Side-chain replacements in a minibinder against a DUF4158 domain-containing protein

The target is a DUF4158 domain-containing protein from Actinomycetes, or possibly one domain of it.

Target sequence: MSEKMFSEEQLEQLRSFPEISADELIRYFTPTSADVAFVDPGRGRRSVDQLGMLVQLCTLPWLGFVPDDVASAPPAAVARVAERLGVSPAALSLYGHRAQTRSDHLGQVAKYLEWQTAPAGSRAGTVPAGSGDGA

Starting binder sequence: SSITKEELKKLLEKILKIMKEGRKNNEPKDFDEIIEVFEKELKFSIDEEPFDILIELVEEDAGKYGVDVDIVIRLLKRILKVAKEKEEEENQ

All structures and binding effects described here are computed predictions, not laboratory measurements.

1. Q: Can you tell me whether L42E, in the binder's second helix, damages the interface? A: No, binding is predicted to hold. Binder L42 rests against target M5, whereas the charged glutamate finds no lasting partner. Binder I35 also loses target L14, but binder F38 now meets M5, which may compensate. The starting design remains the parent, the best design so far and the basis of the next variant.

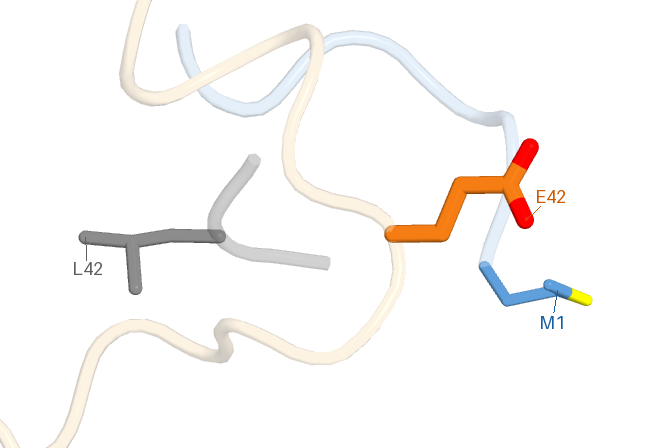
L42E near target M1, with the old binder overlaid on the new pose, the old side chain in gray, the new one in orange and the target in blue. Each close-up shows one of several predicted models, with close polar atoms joined by dashes; the description keeps to bonds found in a majority of the models.

2. Q: How would you categorise P50A + I53L, in the binder's third helix: affinity-enhancing, affinity-reducing or affinity-neutral? A: Affinity-neutral, by prediction. Neither position steadily engages the target before or after, which probably explains the tolerance. An added contact between binder R23 and target Q116 brings no evident benefit, and the parent stays.

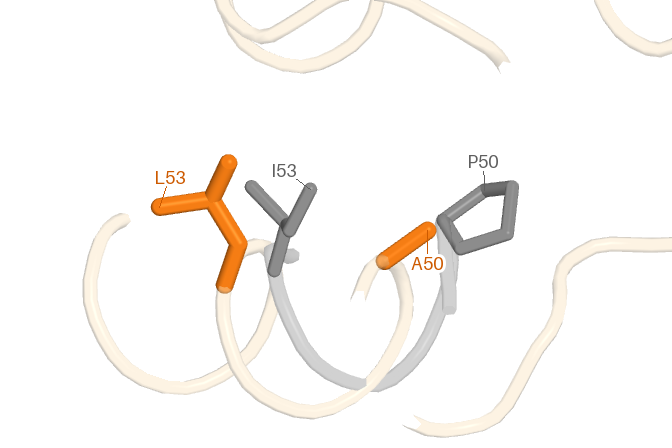
P50A + I53L, with the old binder overlaid on the new pose and no target residue near enough to draw.

3. Q: Does V69L + V82R, in the fourth helix, make the binder less effective? A: Yes, it is predicted to be far less effective, and it cannot be placed reliably on the target. In the parent, V69 has no regular target partner, while V82 nestles among target F6, Q10, Q13 and L14. A long, charged arginine may fit poorly in that partly nonpolar site, although the two replacements are not tested apart. Neither is kept.

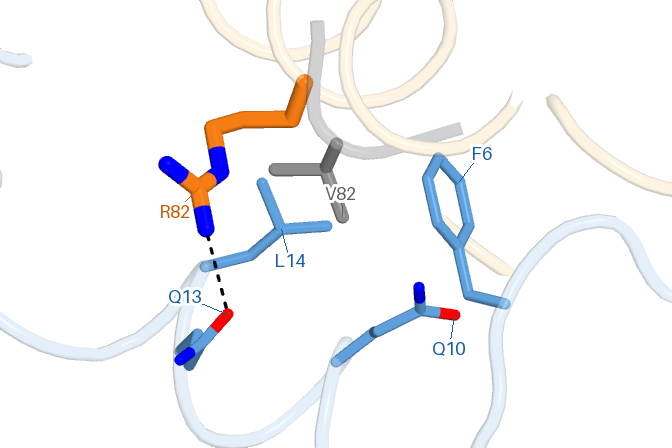
V82R among target F6, Q10, Q13 and L14.

4. Q: Would K81Y, also in the binder's fourth helix, damage the interface? A: Yes, predicted binding suffers. Binder K81 makes no lasting contact with the target, and the variant's bound arrangement is uncertain, so the contacts do not explain the cost of exchanging a flexible, charged side chain for an aromatic one. The parent keeps lysine.

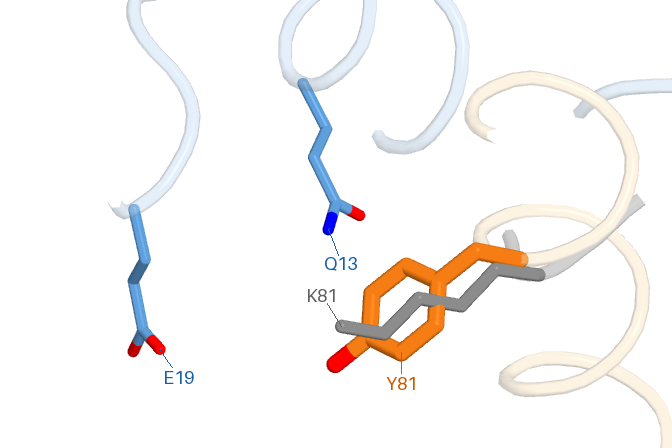
K81Y with target Q13 and E19.

5. Q: Is R78Y + V82Q, in the same binder helix, affinity-enhancing, affinity-reducing or affinity-neutral? A: Strongly affinity-reducing in the prediction, with no dependable pose. Binder R78 hydrogen-bonds to the backbone of target Q13 and lies against L14 and P18, an arrangement that a rigid tyrosine may not reproduce. Glutamine also puts a polar group where binder V82 meets target F6 and L14. Either replacement could be responsible, and both are dropped.

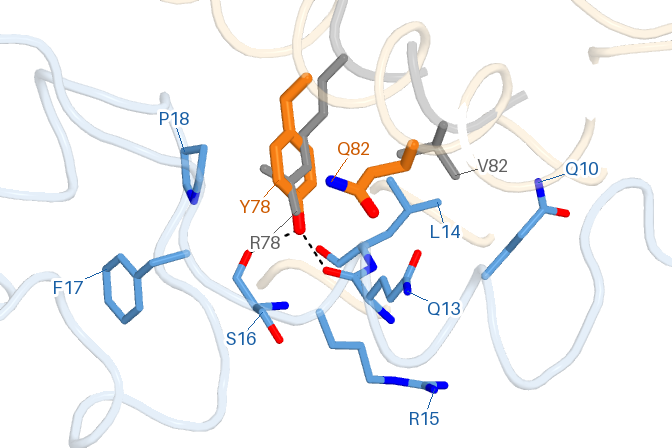
R78Y + V82Q beside target Q10 and the stretch from Q13 to P18.

6. Q: Does D68S + R74Y render the binder less effective? A: Yes, modelled binding is much weaker, and no convincing complex emerges. Binder D68, in a loop, only grazes target A120. Binder R74, in the fourth helix, forms a salt bridge with target E24 and both leans on W62 and hydrogen-bonds to its backbone. Tyrosine lacks the charge for that bridge, a plausible cost, though D68S may contribute too. The parent is unchanged.

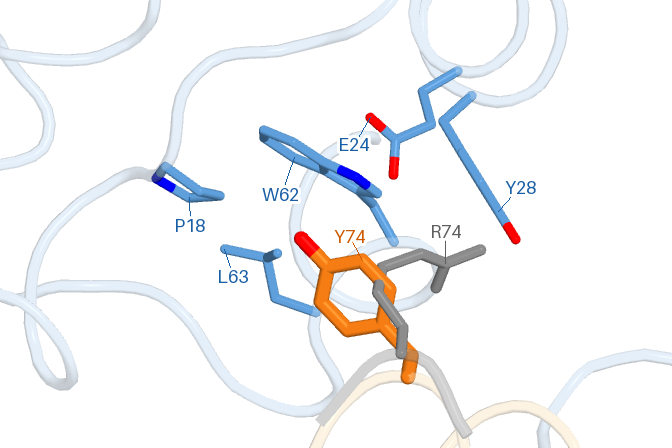
R74Y with target P18, E24, Y28, W62 and L63.

7. Q: Can you tell me whether E39L, in the binder's second helix, harms the interface? A: Yes, binding is expected to suffer. Binder E39 lies against target M5 and F6, nonpolar neighbours that might seem to suit leucine. Perhaps the backbone of this target loop favors a polar partner, but the variant's placement is too uncertain to confirm that. Glutamate stays.

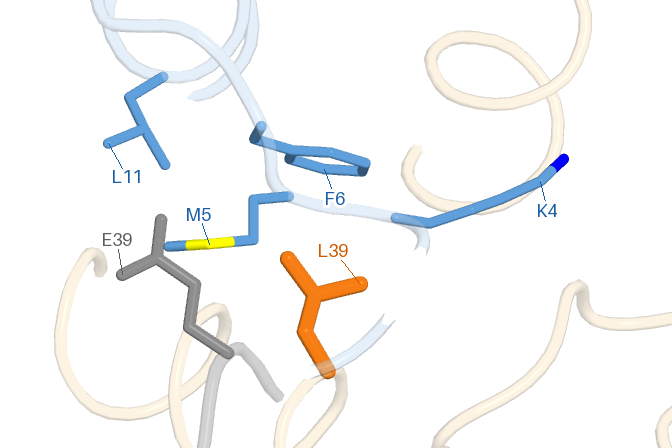
E39L beside target K4, M5, F6 and L11.

8. Q: How would you categorise the effect on affinity of N26G, in the loop after the binder's first helix? A: Affinity-enhancing, as computed. Binder N26 touches target A110, whereas G26 makes a backbone-to-backbone hydrogen bond with target V66. The backbone of binder R23 gains a hydrogen bond to target W115, and binder E27 gains one to target S103, though it also approaches the like charge of target D68. Glycine's conformational freedom probably helps the loop settle against the target. This variant becomes the parent.

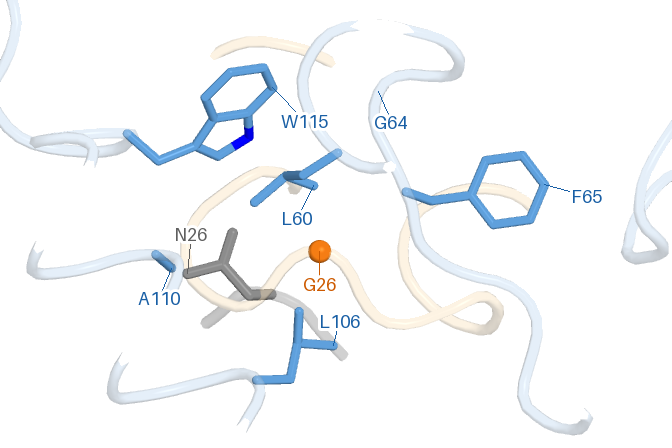
N26G with target L60, G64, F65, L106, A110 and W115.

9. Q: Does F31Y, in the second helix, make the binder less effective? A: No, it is predicted to be about equally effective. Binder F31 sits against target L14 and F65. Tyrosine keeps F65 and trades L14 for contact with target G64, including a hydrogen bond to its backbone. Elsewhere, binder L42 takes over from I46 at target M5, while binder I35 loses target L11 and binder R23 loses its backbone bond to target W115. Gains and losses seem to cancel, and the parent stands.

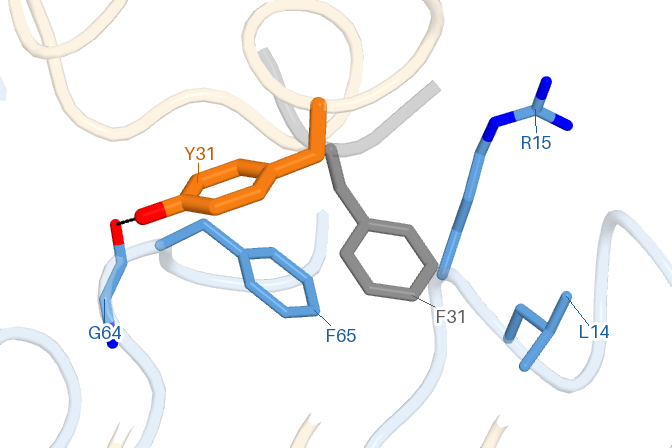
F31Y with target L14, R15, G64 and F65.

10. Q: Would D68A, in the loop before the binder's fourth helix, damage the interface? A: Yes, predicted binding suffers badly, and the binder has no trustworthy position on the target. In the parent, D68 simply rests on target G125, too little to explain so large a loss. Aspartate might help shape the loop or stabilise the start of the helix, but that is conjecture. The replacement is discarded.

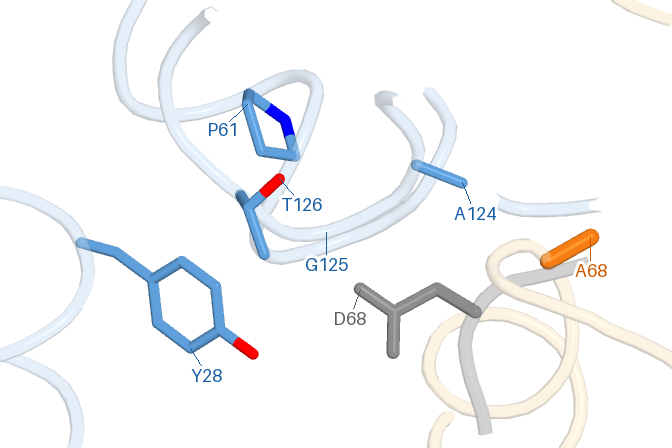
D68A overlaid on the parent's pose, with target Y28, P61, A124, G125 and T126.

11. Q: Is I35W + I79Y affinity-enhancing, affinity-reducing or affinity-neutral? A: Sharply affinity-reducing, by prediction, leaving the pose unresolved. Binder I35, in the second helix, fits against target F6, L11 and L14, and binder I79, in the fourth, also meets F6. The large aromatic rings probably overfill this hydrophobic patch, although their separate effects are unknown. Both isoleucines stay.

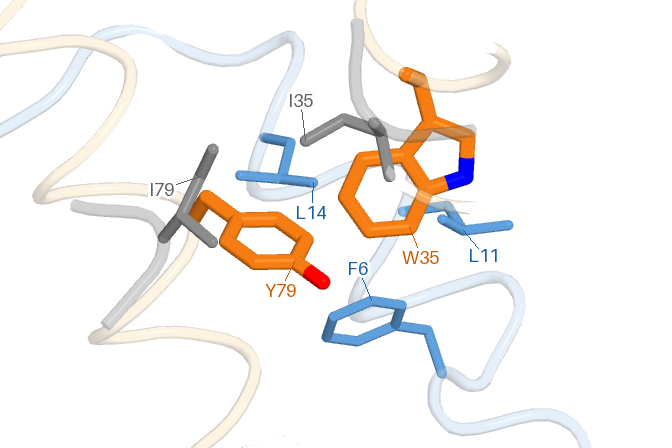
I35W + I79Y against target F6, L11 and L14.

12. Q: Does F31M, in the second helix, leave the binder less effective? A: No, it is about as effective in the model. Methionine reaches the same target residues as phenylalanine, L14 and F65, suggesting that this site needs nonpolar contact more than a ring. Binder R78 gains a hydrogen bond to the backbone of target L14, while binder K24 lets go of target Q116. The parent is retained.

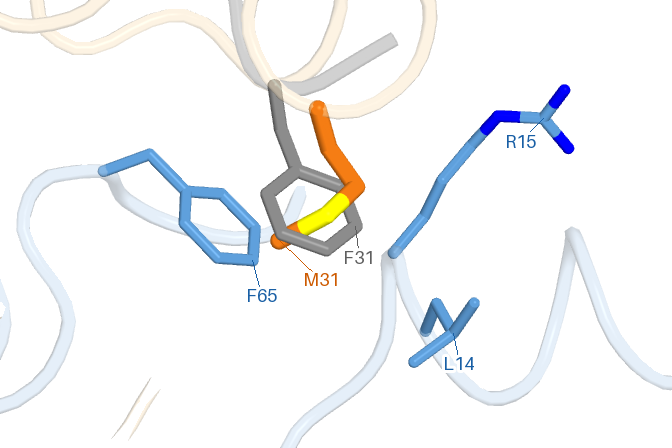
F31M beside target L14, R15 and F65.

13. Q: Can you tell me whether D68S + R78L damages the interface? A: Yes, binding is predicted to suffer. From the fourth helix, binder R78 hydrogen-bonds to the backbone of target Q13 and S16 and lies along L14 and P18. Leucine, whose side chain cannot donate hydrogen bonds, keeps only L14. Serine at binder loop position 68 loses target G125, and binder E39 loses target K4. The missing arginine bonds are a likely cause, but D68S may share the blame. Neither is carried forward.

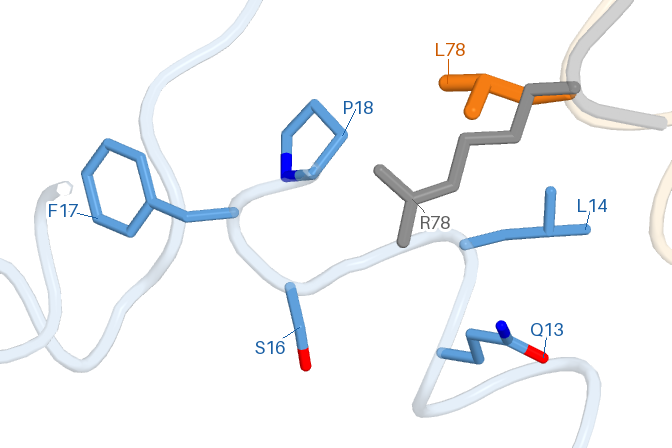
R78L with target Q13, L14, S16, F17 and P18.

14. Q: How would you categorise the effect on affinity of K29Y, in the loop before the binder's second helix? A: Strongly affinity-enhancing, as modelled. Binder K29 has no stable partner on the target, but tyrosine lies against target G64 and W115, and its backbone hydrogen-bonds to that of G64. The binder shifts, bringing its P28 onto target L60 and its E27 backbone into a hydrogen bond with target W115, while its G26 gives up the bond to target V66. The broad ring plausibly anchors the loop in a way that lysine does not. This variant is the new parent.

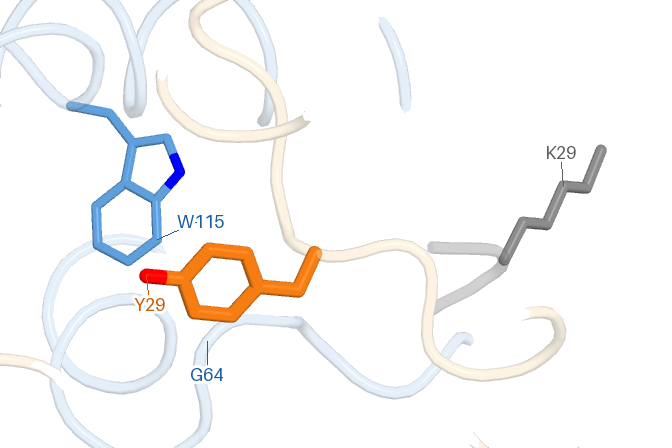
K29Y with target G64 and W115, the old binder overlaid on the new pose.

15. Q: Does F44Y, in the loop after the second helix, render the binder less effective? A: No, computed binding is about the same. Binder F44 only brushes target M1 and E3, and tyrosine is just as lightly engaged with target M5. The added hydroxyl appears to find little use at this edge of the interface, and it is not kept.

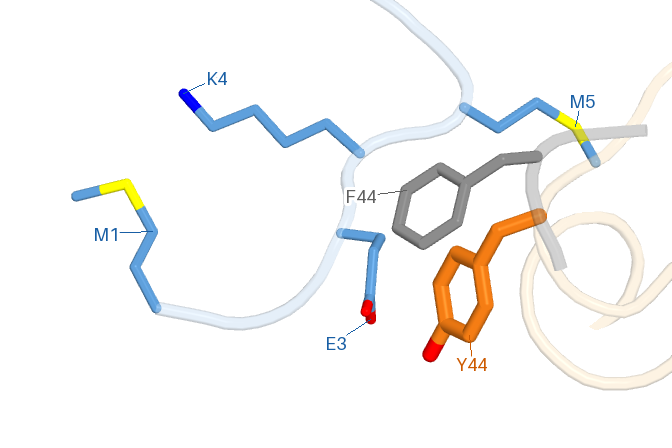
F44Y near target M1, E3, K4 and M5.

16. Q: Would F31L + V58T, in the binder's second and third helices, damage the interface? A: No, it is predicted to benefit binding. Leucine preserves the contacts of binder F31 with target L14, R15 and F65, and binder position 58 has no steady partner as either residue. Binder I35 gains target L11 and L14, and binder I79 gains L14, although binder R78 loses its bond to the L14 backbone. The smaller leucine may let its neighbours close in, but neither replacement is tested alone. Both pass into the new parent.

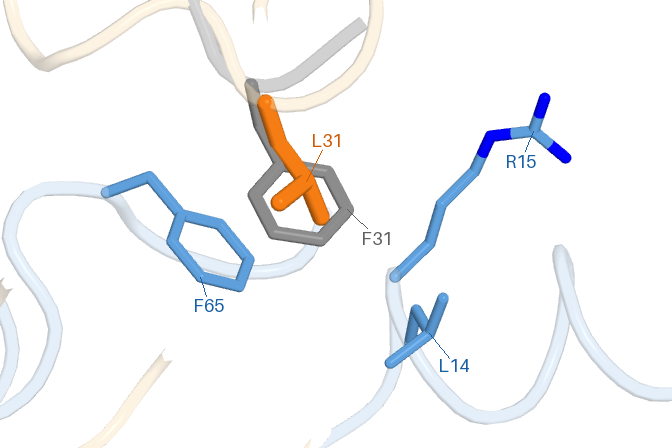
F31L against target L14, R15 and F65.

17. Q: Is I3V + K86R affinity-enhancing, affinity-reducing or affinity-neutral? A: Affinity-neutral in the prediction. Position 3, in the binder's opening loop, has no regular target contact either way. In the fourth helix, binder K86 forms a salt bridge with target E9, whereas arginine here leans on target Q10. The backbone of binder V82 gains a hydrogen bond to Q10, and binder E39 loses one to the backbone of target F6. These exchanges appear to balance, and the parent stays.

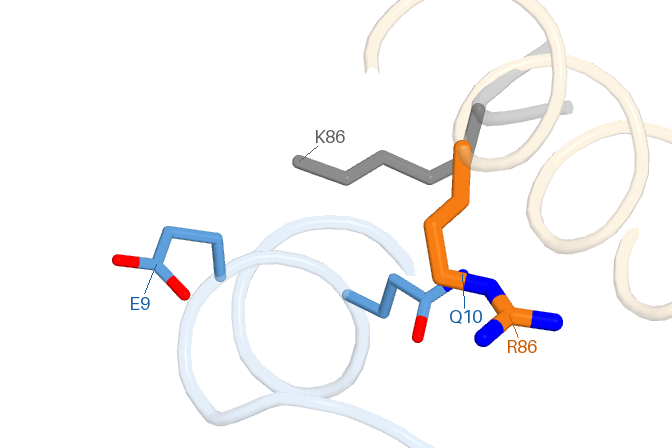
K86R, from the paired variant, with target E9 and Q10.

18. Q: Does K86R alone make the binder less effective? A: No, it is expected to be about equally effective. This time arginine keeps the salt bridge to target E9 and also touches target Q10, without evident gain. Either long, positive side chain seems acceptable here, and the parent retains lysine.

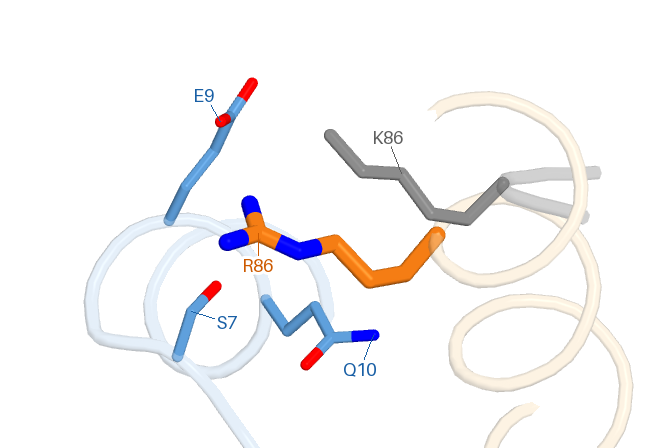
K86R with target S7, E9 and Q10.

19. Q: Can you tell me whether N91Q, near the end of the binder's fourth helix, harms the interface? A: No, predicted binding holds. Neither amide side chain has a lasting contact with the target, so the extra length presumably matters little. The parent is unchanged.

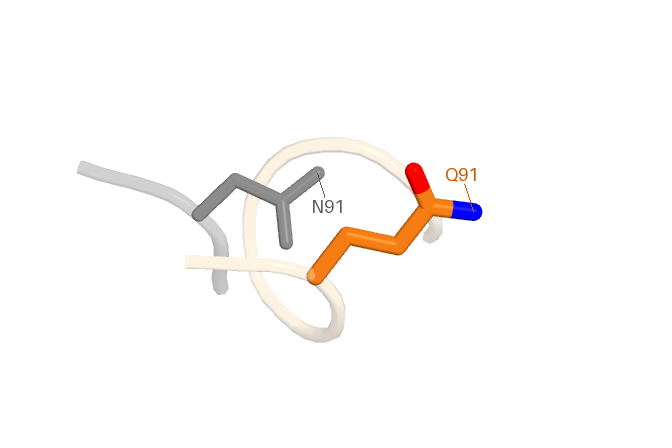
N91Q, with the old binder overlaid on the new pose and no target residue within drawing range.

The best design overall is variant 16, which carries N26G + K29Y + F31L + V58T. It is predicted to bind far better than the starting design, and its interface is modelled with confidence.

Final binder sequence: SSITKEELKKLLEKILKIMKEGRKNGEPYDLDEIIEVFEKELKFSIDEEPFDILIELTEEDAGKYGVDVDIVIRLLKRILKVAKEKEEEENQ

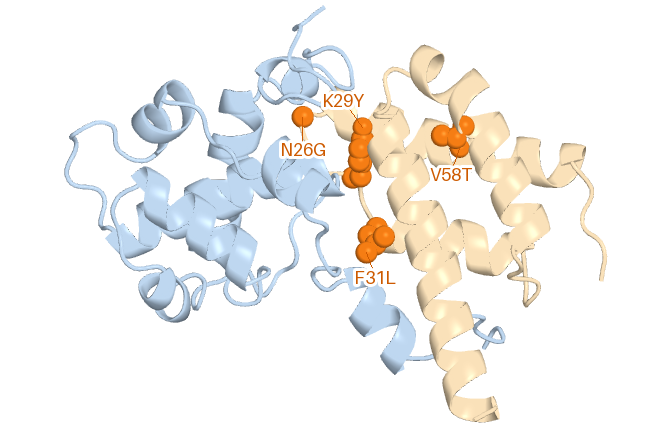
The final complex, with the target in pale blue, the binder in pale orange and the side chains that differ from the start as orange spheres.

What does this target want from a binder? The predictions favor moderately sized nonpolar side chains at binder L31, I35, I79 and V82, which together cover target F6, L11, L14 and F65. Position 31 also accepts phenylalanine, tyrosine or methionine. In the loop between the binder's first two helices, they favor glycine at 26 and especially tyrosine at 29, which lies against target G64 and W115.

Around this core, the modelled interface uses matched charges and hydrogen bonds to the target's backbone. Binder R74 pairs with target E24, binder R78 bonds to the backbone of target Q13 and S16, and binder E39 and D68 bond to that of target F6 and G121, respectively. Binder D32 and D70 form salt bridges with target R15 and R27, though no variant tests them. Binder position 86 takes lysine or arginine near target E9.

The predictions argue against the binder replacements E39L, D68A and K81Y. On the less specific evidence of paired replacements, they also disfavor bulky aromatics at 35 and 79, long polar side chains at 82, and giving up arginine at 74 or 78. Conservative replacements at or beyond the edge of the interface, such as F44Y and N91Q, offer little predicted gain.